# Editing a nanobody against an archaeal metalloprotease

The surface this nanobody covers runs from a helix bearing leucine, isoleucine and tyrosine, across neighboring strands, to a proline-containing loop, with acidic side chains along its edge. It belongs to a metal-dependent protease of the PAD1/JAB1 superfamily from Nitrososphaerota, possibly one domain of a larger protein.

Target: MNILVLGGNTRELLSSHAAASEPHESCALLFGDEQEDRTVVREVYPARNADESPVSFSISPEELIRGYVKAGEMGLDVVGIFHSHPSSEAAPSGKDRQYMITNPVPWLIYSGIDGSFRAYILDGDIAEIRVC

Starting nanobody: QVQLQESGGGLVQAGGSLRLSCAKSGRTSSNYNMGWFRQAPGKEREFVAAILLLGGYTNYADSVKGRFTILRDKGMNTAYLQMNSLEPEDTAVYYCAAFRGVEWEVESIDFWGQGTQVTVSS

In silico complex, binder last:
Amino acid sequence: MNILVLGGNTRELLSSHAAASEPHESCALLFGDEQEDRTVVREVYPARNADESPVSFSISPEELIRGYVKAGEMGLDVVGIFHSHPSSEAAPSGKDRQYMITNPVPWLIYSGIDGSFRAYILDGDIAEIRVC
Amino acid sequence: QVQLQESGGGLVQAGGSLRLSCAKSGRTSSNYNMGWFRQAPGKEREFVAAILLLGGYTNYADSVKGRFTILRDKGMNTAYLQMNSLEPEDTAVYYCAAFRGVEWEVESIDFWGQGTQVTVSS
């Protein structure tokens, strides 16, 4: 079971990114390092939601590649993906669950309703993990 | 550490097809992109195909475009290389590769499989 550790000002950066994107879902790549039973986020790479939608998100292939290149330049790995729910809880939607199955990195979700961050991984099933 | 095990190699006639599989195992806390490289006798190991874990983006060497297809299963622990319209020049040891970046270079690969021989007879 993994713990997702949000280093530095990650929470502030992500919540500000989410607020700036409203009413659309915001998204970002999370850069950092994987350790024994935890993932440590060290940098946030804000990404454009190519769906421009309040209920879904996507990141273009070109932007994903740019993110991988940027992480490498910083000596970091792409360790997770973030998106926001402007008007719902920080839990995976049906669409989110489909994407998580085919994109099995840690997922960090932010709720615009209550300001919470919740994280999920695929460990057989989709399972919530602790956010520190 | 990540371990990679290839299977599916063998002898095939020119024009034939073969599917390689690569199973990823061992303890891993990170997700890796997967790809295939090959090495013909007396030649350097060269890129064949890659698939990104996020987004499913694929890339191919020019010499195999349109003939080879890289695929992965939903669990992301197995990658496949479907090889169609095989030519004698495709004869090589095929290596599964795992890597974190998008540089399709031998020097950028984090883990290699043991290799599986593909022999295409004329």

Each effect reported here is a computer's assessment of a predicted structure, not a measurement. Numbering is sequential along each chain, with no antibody scheme. Every variant edits the working design, the best nanobody so far.

## N31A and R100N

Introduced into the binder, N31A and R100N lower the predicted affinity. N31 in CDR1 only grazes the target, while R100 in CDR3 forms a salt bridge with target D77. Losing that charge pair is a plausible cause, but the variant has no reliable pose to check.

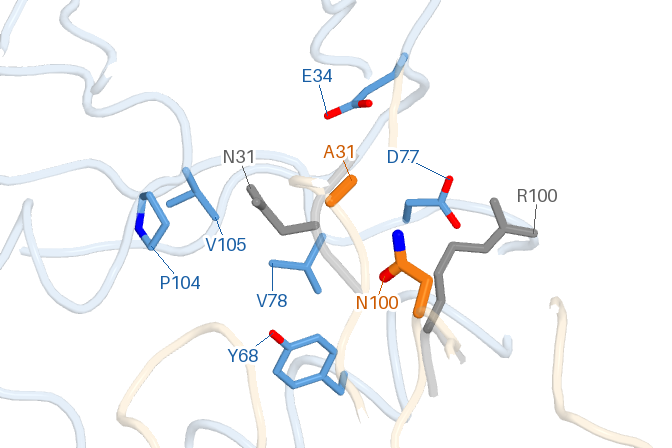
N31A and R100N with target E34, D77 and P104, showing old side chains in gray, new ones in orange and target residues in blue. In every panel, a dashed line is a polar contact in that particular model; the description keeps to bonds found in a majority of the models.

## R27H and V102I

Given R27H and V102I, the binder is predicted to bind about as well as before. In CDR1, H27 gives up the arginine's contact with target E36. In CDR3, the longer I102 keeps target Y68 and reaches V69. Neither edit is kept.

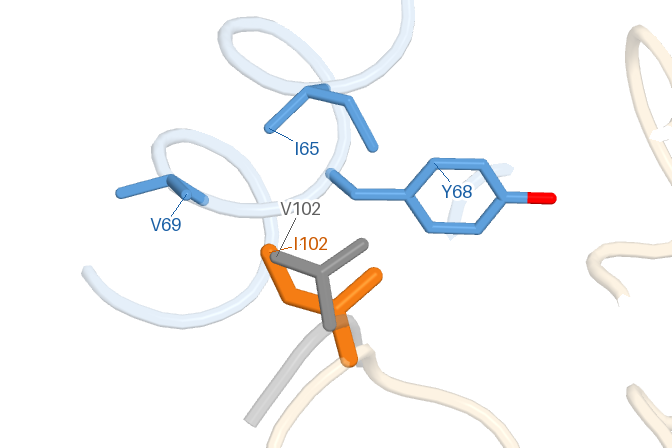
V102I with target I65, Y68 and V69.

## N33Y and V102F

The binder bearing N33Y and V102F is predicted to stick less well than the working design. N33 in CDR1 brushes target Y68, and V102 rests against it. Two new rings might crowd that tyrosine, though the pose is too uncertain to tell.

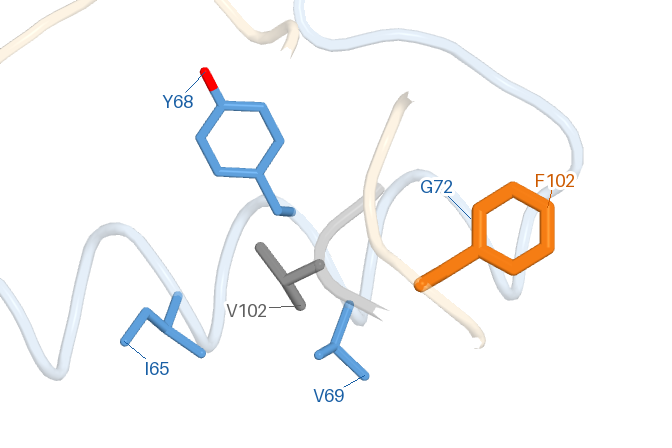
V102F, laid onto the earlier design's pose, with target I65, Y68 and V69.

## S30R and R100I

When S30R and R100I are applied, binding is expected to weaken. Originally, the backbone of S30 in CDR1 hydrogen bonds to target E34. No dependable pose emerges, but this second setback without R100 hints that its salt bridge matters.

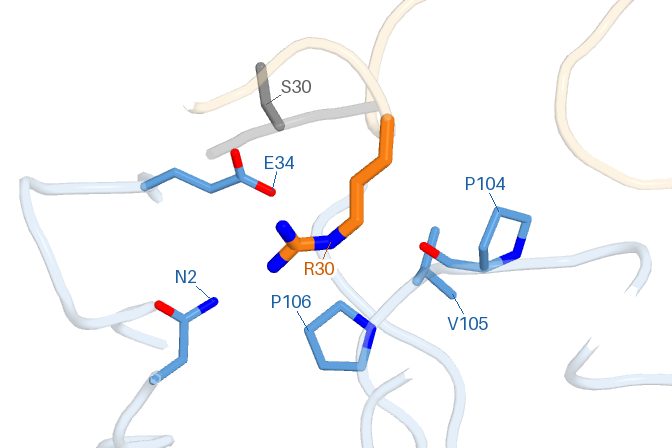
S30R, laid onto the earlier design's pose, with target E34, P104 and V105.

## M34I and L53N

M34I and L53N leave the predicted affinity about the same, and are dropped. Binder position 34 makes no lasting contact either way. In CDR2, N53 keeps target P104, but both it and neighboring L54 lose target V105, so that packing seems dispensable here.

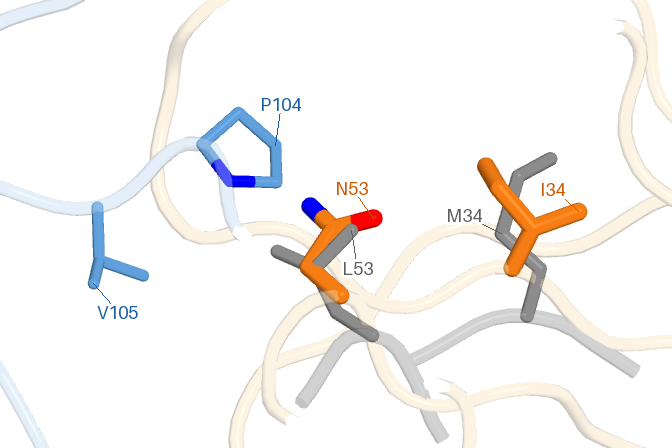
L53N and M34I with target P104 and V105.

## L53H and G55F

With L53H and G55F, the binder is predicted to bind better. H53 leaves target P104 and V105 to pack against Y68, hydrogen bonding to it and to the V78 backbone. F55 retains the glycine's backbone bond to target N103 and adds a ring among target F57, L64 and I81.

CDR2 thus gains both polar bonds and buried hydrophobic surface, and either could explain the improvement. Both edits enter the working design.

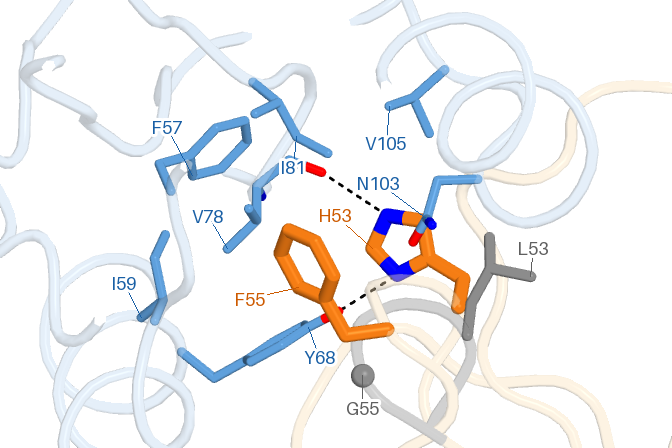
L53H and G55F with target F57, Y68, V78, I81 and N103.

## R27I and S30G

The binder bearing R27I and S30G is expected to stick about as well as the working design. It loses R27's faint touch on target E34 and the bond S30 now makes to the target's P104 backbone. New contacts from binder Y57 and M76 may compensate. The working design stays.

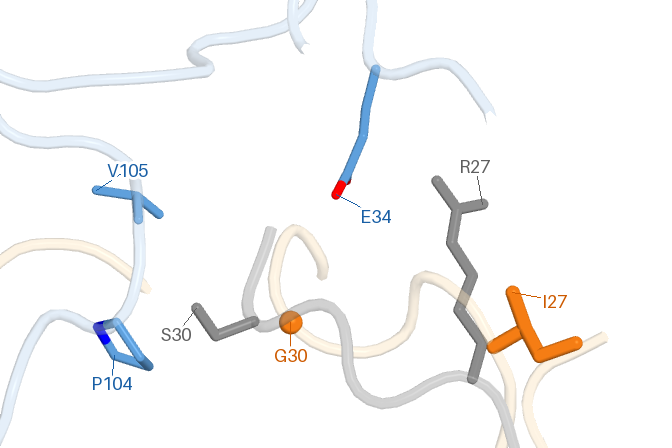
S30G and R27I with target E34, P104 and V105.

## S29R and V102W

Under S29R and V102W, modelled binding holds about steady. CDR1 position 29 trades a hydrogen bond to target E34 for one to N2, while W102 keeps target I65 but loses Y68. H53's hydrogen bonds go too, perhaps offset by binder N33 and L54 packing on target Y68. Neither edit is retained.

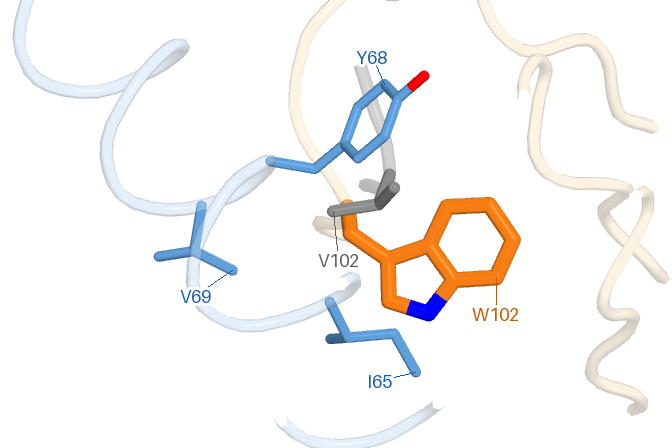
V102W with target I65, Y68 and V69.

## N33V and Y57M

N33V and Y57M sharply reduce the predicted affinity. Y57 in CDR2 lies against target P61 and I65, whereas N33 hardly reaches the target. Without a trustworthy pose, the loss cannot be assigned to either.

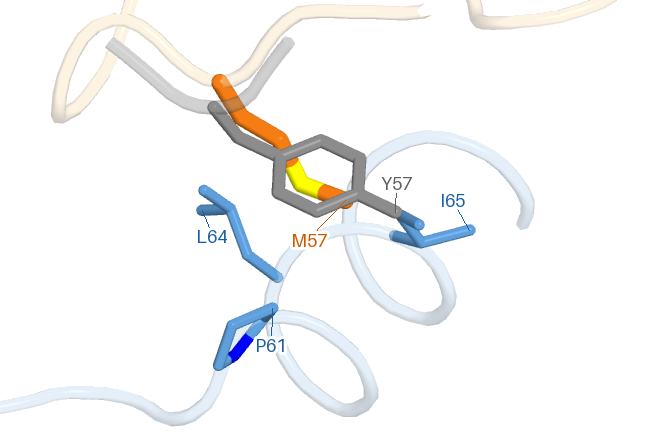
Y57M with target P61, L64 and I65.

## N33D

Given N33D alone, the binder is expected to bind far worse. The model cannot place it convincingly, and N33's slight contact with target Y68 does not explain such a drop. Since tyrosine and valine here also accompanied losses, asparagine may support the binding loops in a way none of the three can.

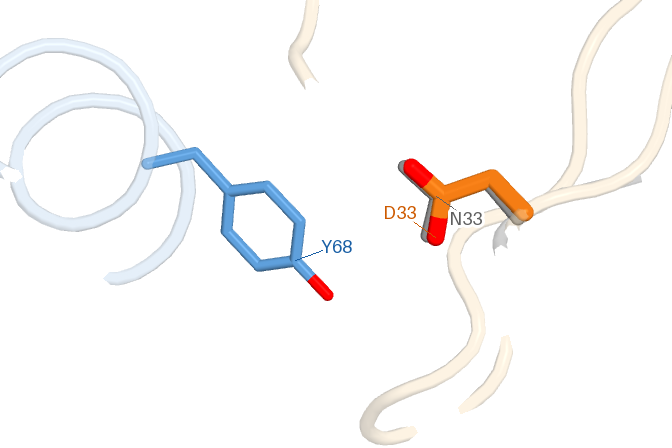
N33D with target Y68.

## S30I

The binder bearing S30I is predicted to stick about as well as before. Isoleucine replaces the hydrogen bond to the target's P104 backbone with packing on P104 and V105, apparently an even trade. Serine stays.

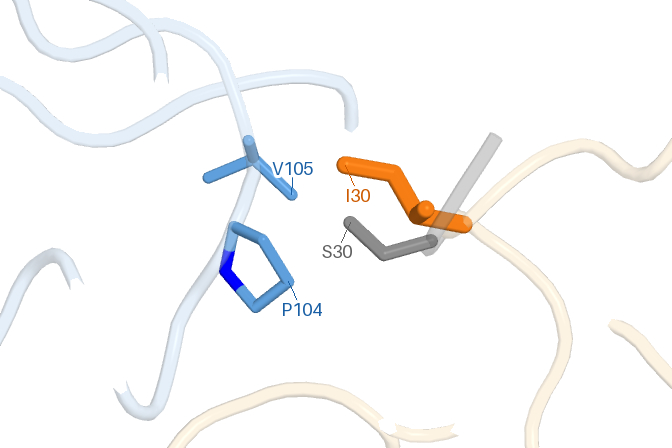
S30I with target P104 and V105.

## R27S and L54E

When R27S and L54E are applied, computed binding weakens greatly, and the pose becomes uncertain. L54 nestles among target V78, I81 and V105, where a carboxylate would be costly to bury. Earlier variants tolerated losing R27, which makes L54E the likelier cause.

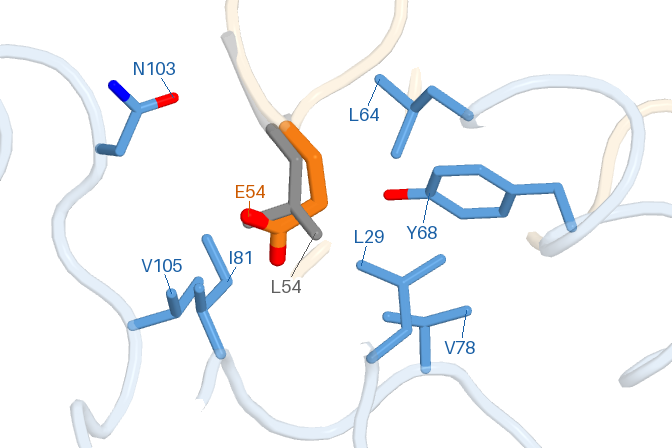
L54E with target V78, I81 and V105.

## F55Y

F55Y lowers the predicted affinity. Tyrosine keeps target L64 and the backbone bond to N103, but loses packing on F57, I81 and N103. One added hydroxyl apparently spoils the ring's fit in this largely nonpolar pocket.

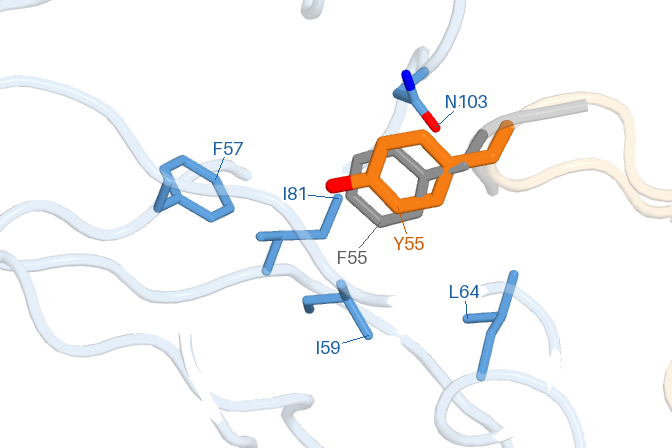
F55Y with target F57, L64, I81 and N103.

## L54F

With L54F, the binder is predicted to bind worse. The ring touches more of the target, adding L64, V79 and G80, but the backbone bond to target Y68 disappears, as do H53's contacts with that tyrosine. Extra bulk seems to disturb the neighboring fit.

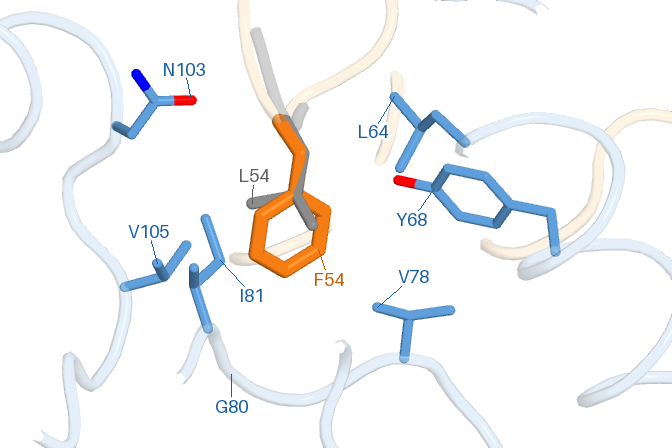
L54F with target L64, Y68, V78, G80 and I81.

## S30R and H53F

The binder bearing S30R and H53F is expected to stick about as well as the working design. R30 gains a salt bridge with target D77. F53, unable to make histidine's hydrogen bonds, shifts from target Y68 and V78 to P104 and V105. Gain and loss may cancel, and the pair is set aside.

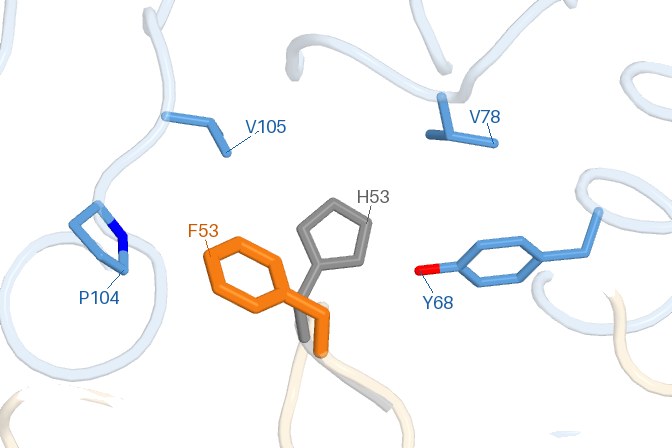
H53F with target Y68, V78, P104 and V105.

## S30R

When S30R is applied alone, binding is predicted to strengthen. Arginine preserves the bond to the target's P104 backbone, packs on V105 and forms a salt bridge with E34, combining reach and charge that glycine and isoleucine lack. It joins the working design. In hindsight, H53F probably masked this benefit, and R100I probably caused the earlier loss.

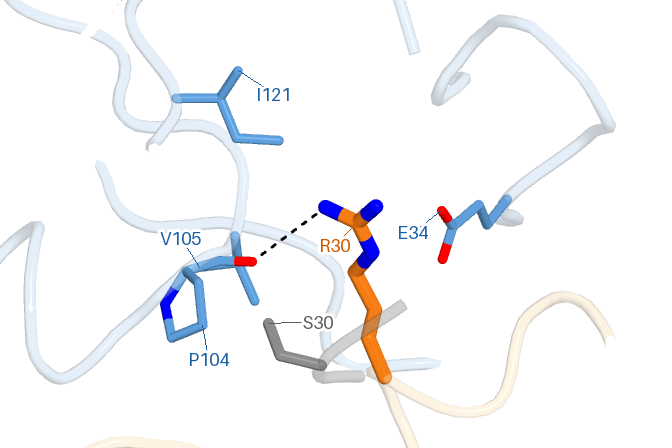
S30R with target E34, P104 and V105.

## R27K and Y57L

R27K and Y57L raise the predicted affinity, and both are kept. Lysine, like arginine, only skims target E36. L57 extends the tyrosine's contact with target P61 to L64 and I65. Closer packing along this helix is the likelier explanation, though neither edit is tested alone.

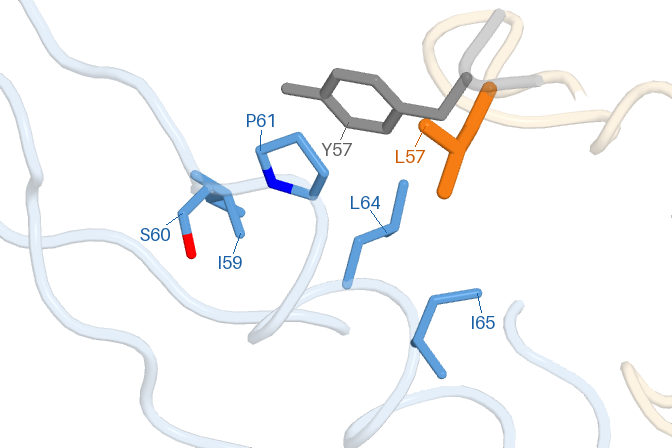
Y57L with target P61, L64 and I65.

## L52F

Given L52F, the binder is expected to bind worse. This CDR2 side chain keeps target Y68 but exchanges L64 for I65, which binder V102 loses. Framework R72 also loses its bond to the target's T102 backbone. The larger ring may shift the binder, so leucine stays.

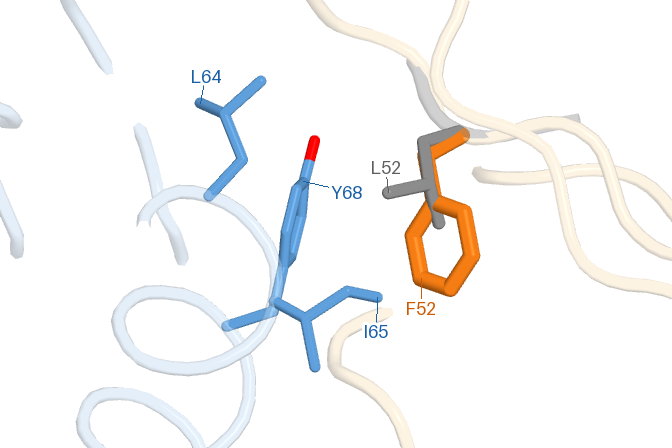
L52F with target L64, I65 and Y68.

## The resulting design

The best design carries R27K, S30R, L53H, G55F and Y57L. It is predicted to bind far better than the starting nanobody, with a confidently modelled interface.

Final nanobody: QVQLQESGGGLVQAGGSLRLSCAKSGKTSRNYNMGWFRQAPGKEREFVAAILHLFGLTNYADSVKGRFTILRDKGMNTAYLQMNSLEPEDTAVYYCAAFRGVEWEVESIDFWGQGTQVTVSS

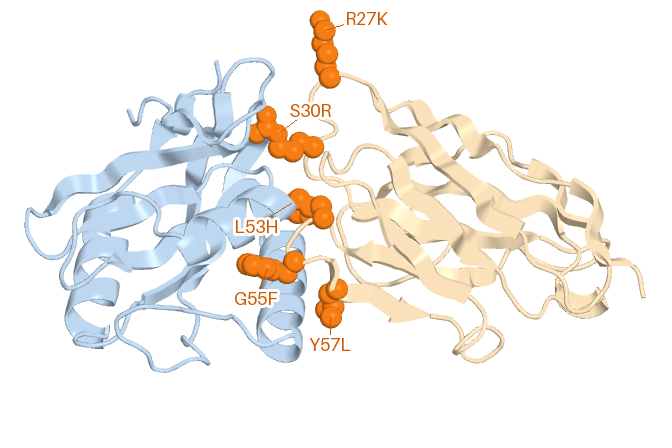
The final complex, with the target in pale blue, the binder in pale orange and side chains that differ from the start as orange spheres.

## What this target wants

The predictions favor a closely fitted, mostly hydrophobic CDR2. Leucines at binder positions 52, 54 and 57 cover the target's helix around L64 and Y68 and the adjacent V78 and I81. Position 55 suits phenylalanine, which packs on target L64 and I81, and position 53 suits histidine, which hydrogen bonds to target Y68 and the V78 backbone.

At the edge, the predictions favor arginines at binder positions 30 and 100, opposite target E34 and D77, although the evidence for R100 comes only from paired edits. Binder positions 27 and 29 appear more forgiving.

The predictions argue against phenylalanine at binder positions 52 and 54, a hydroxyl on the ring at 55 and probably a charge at 54. They also favor leaving binder N33 alone, however little of the target it touches.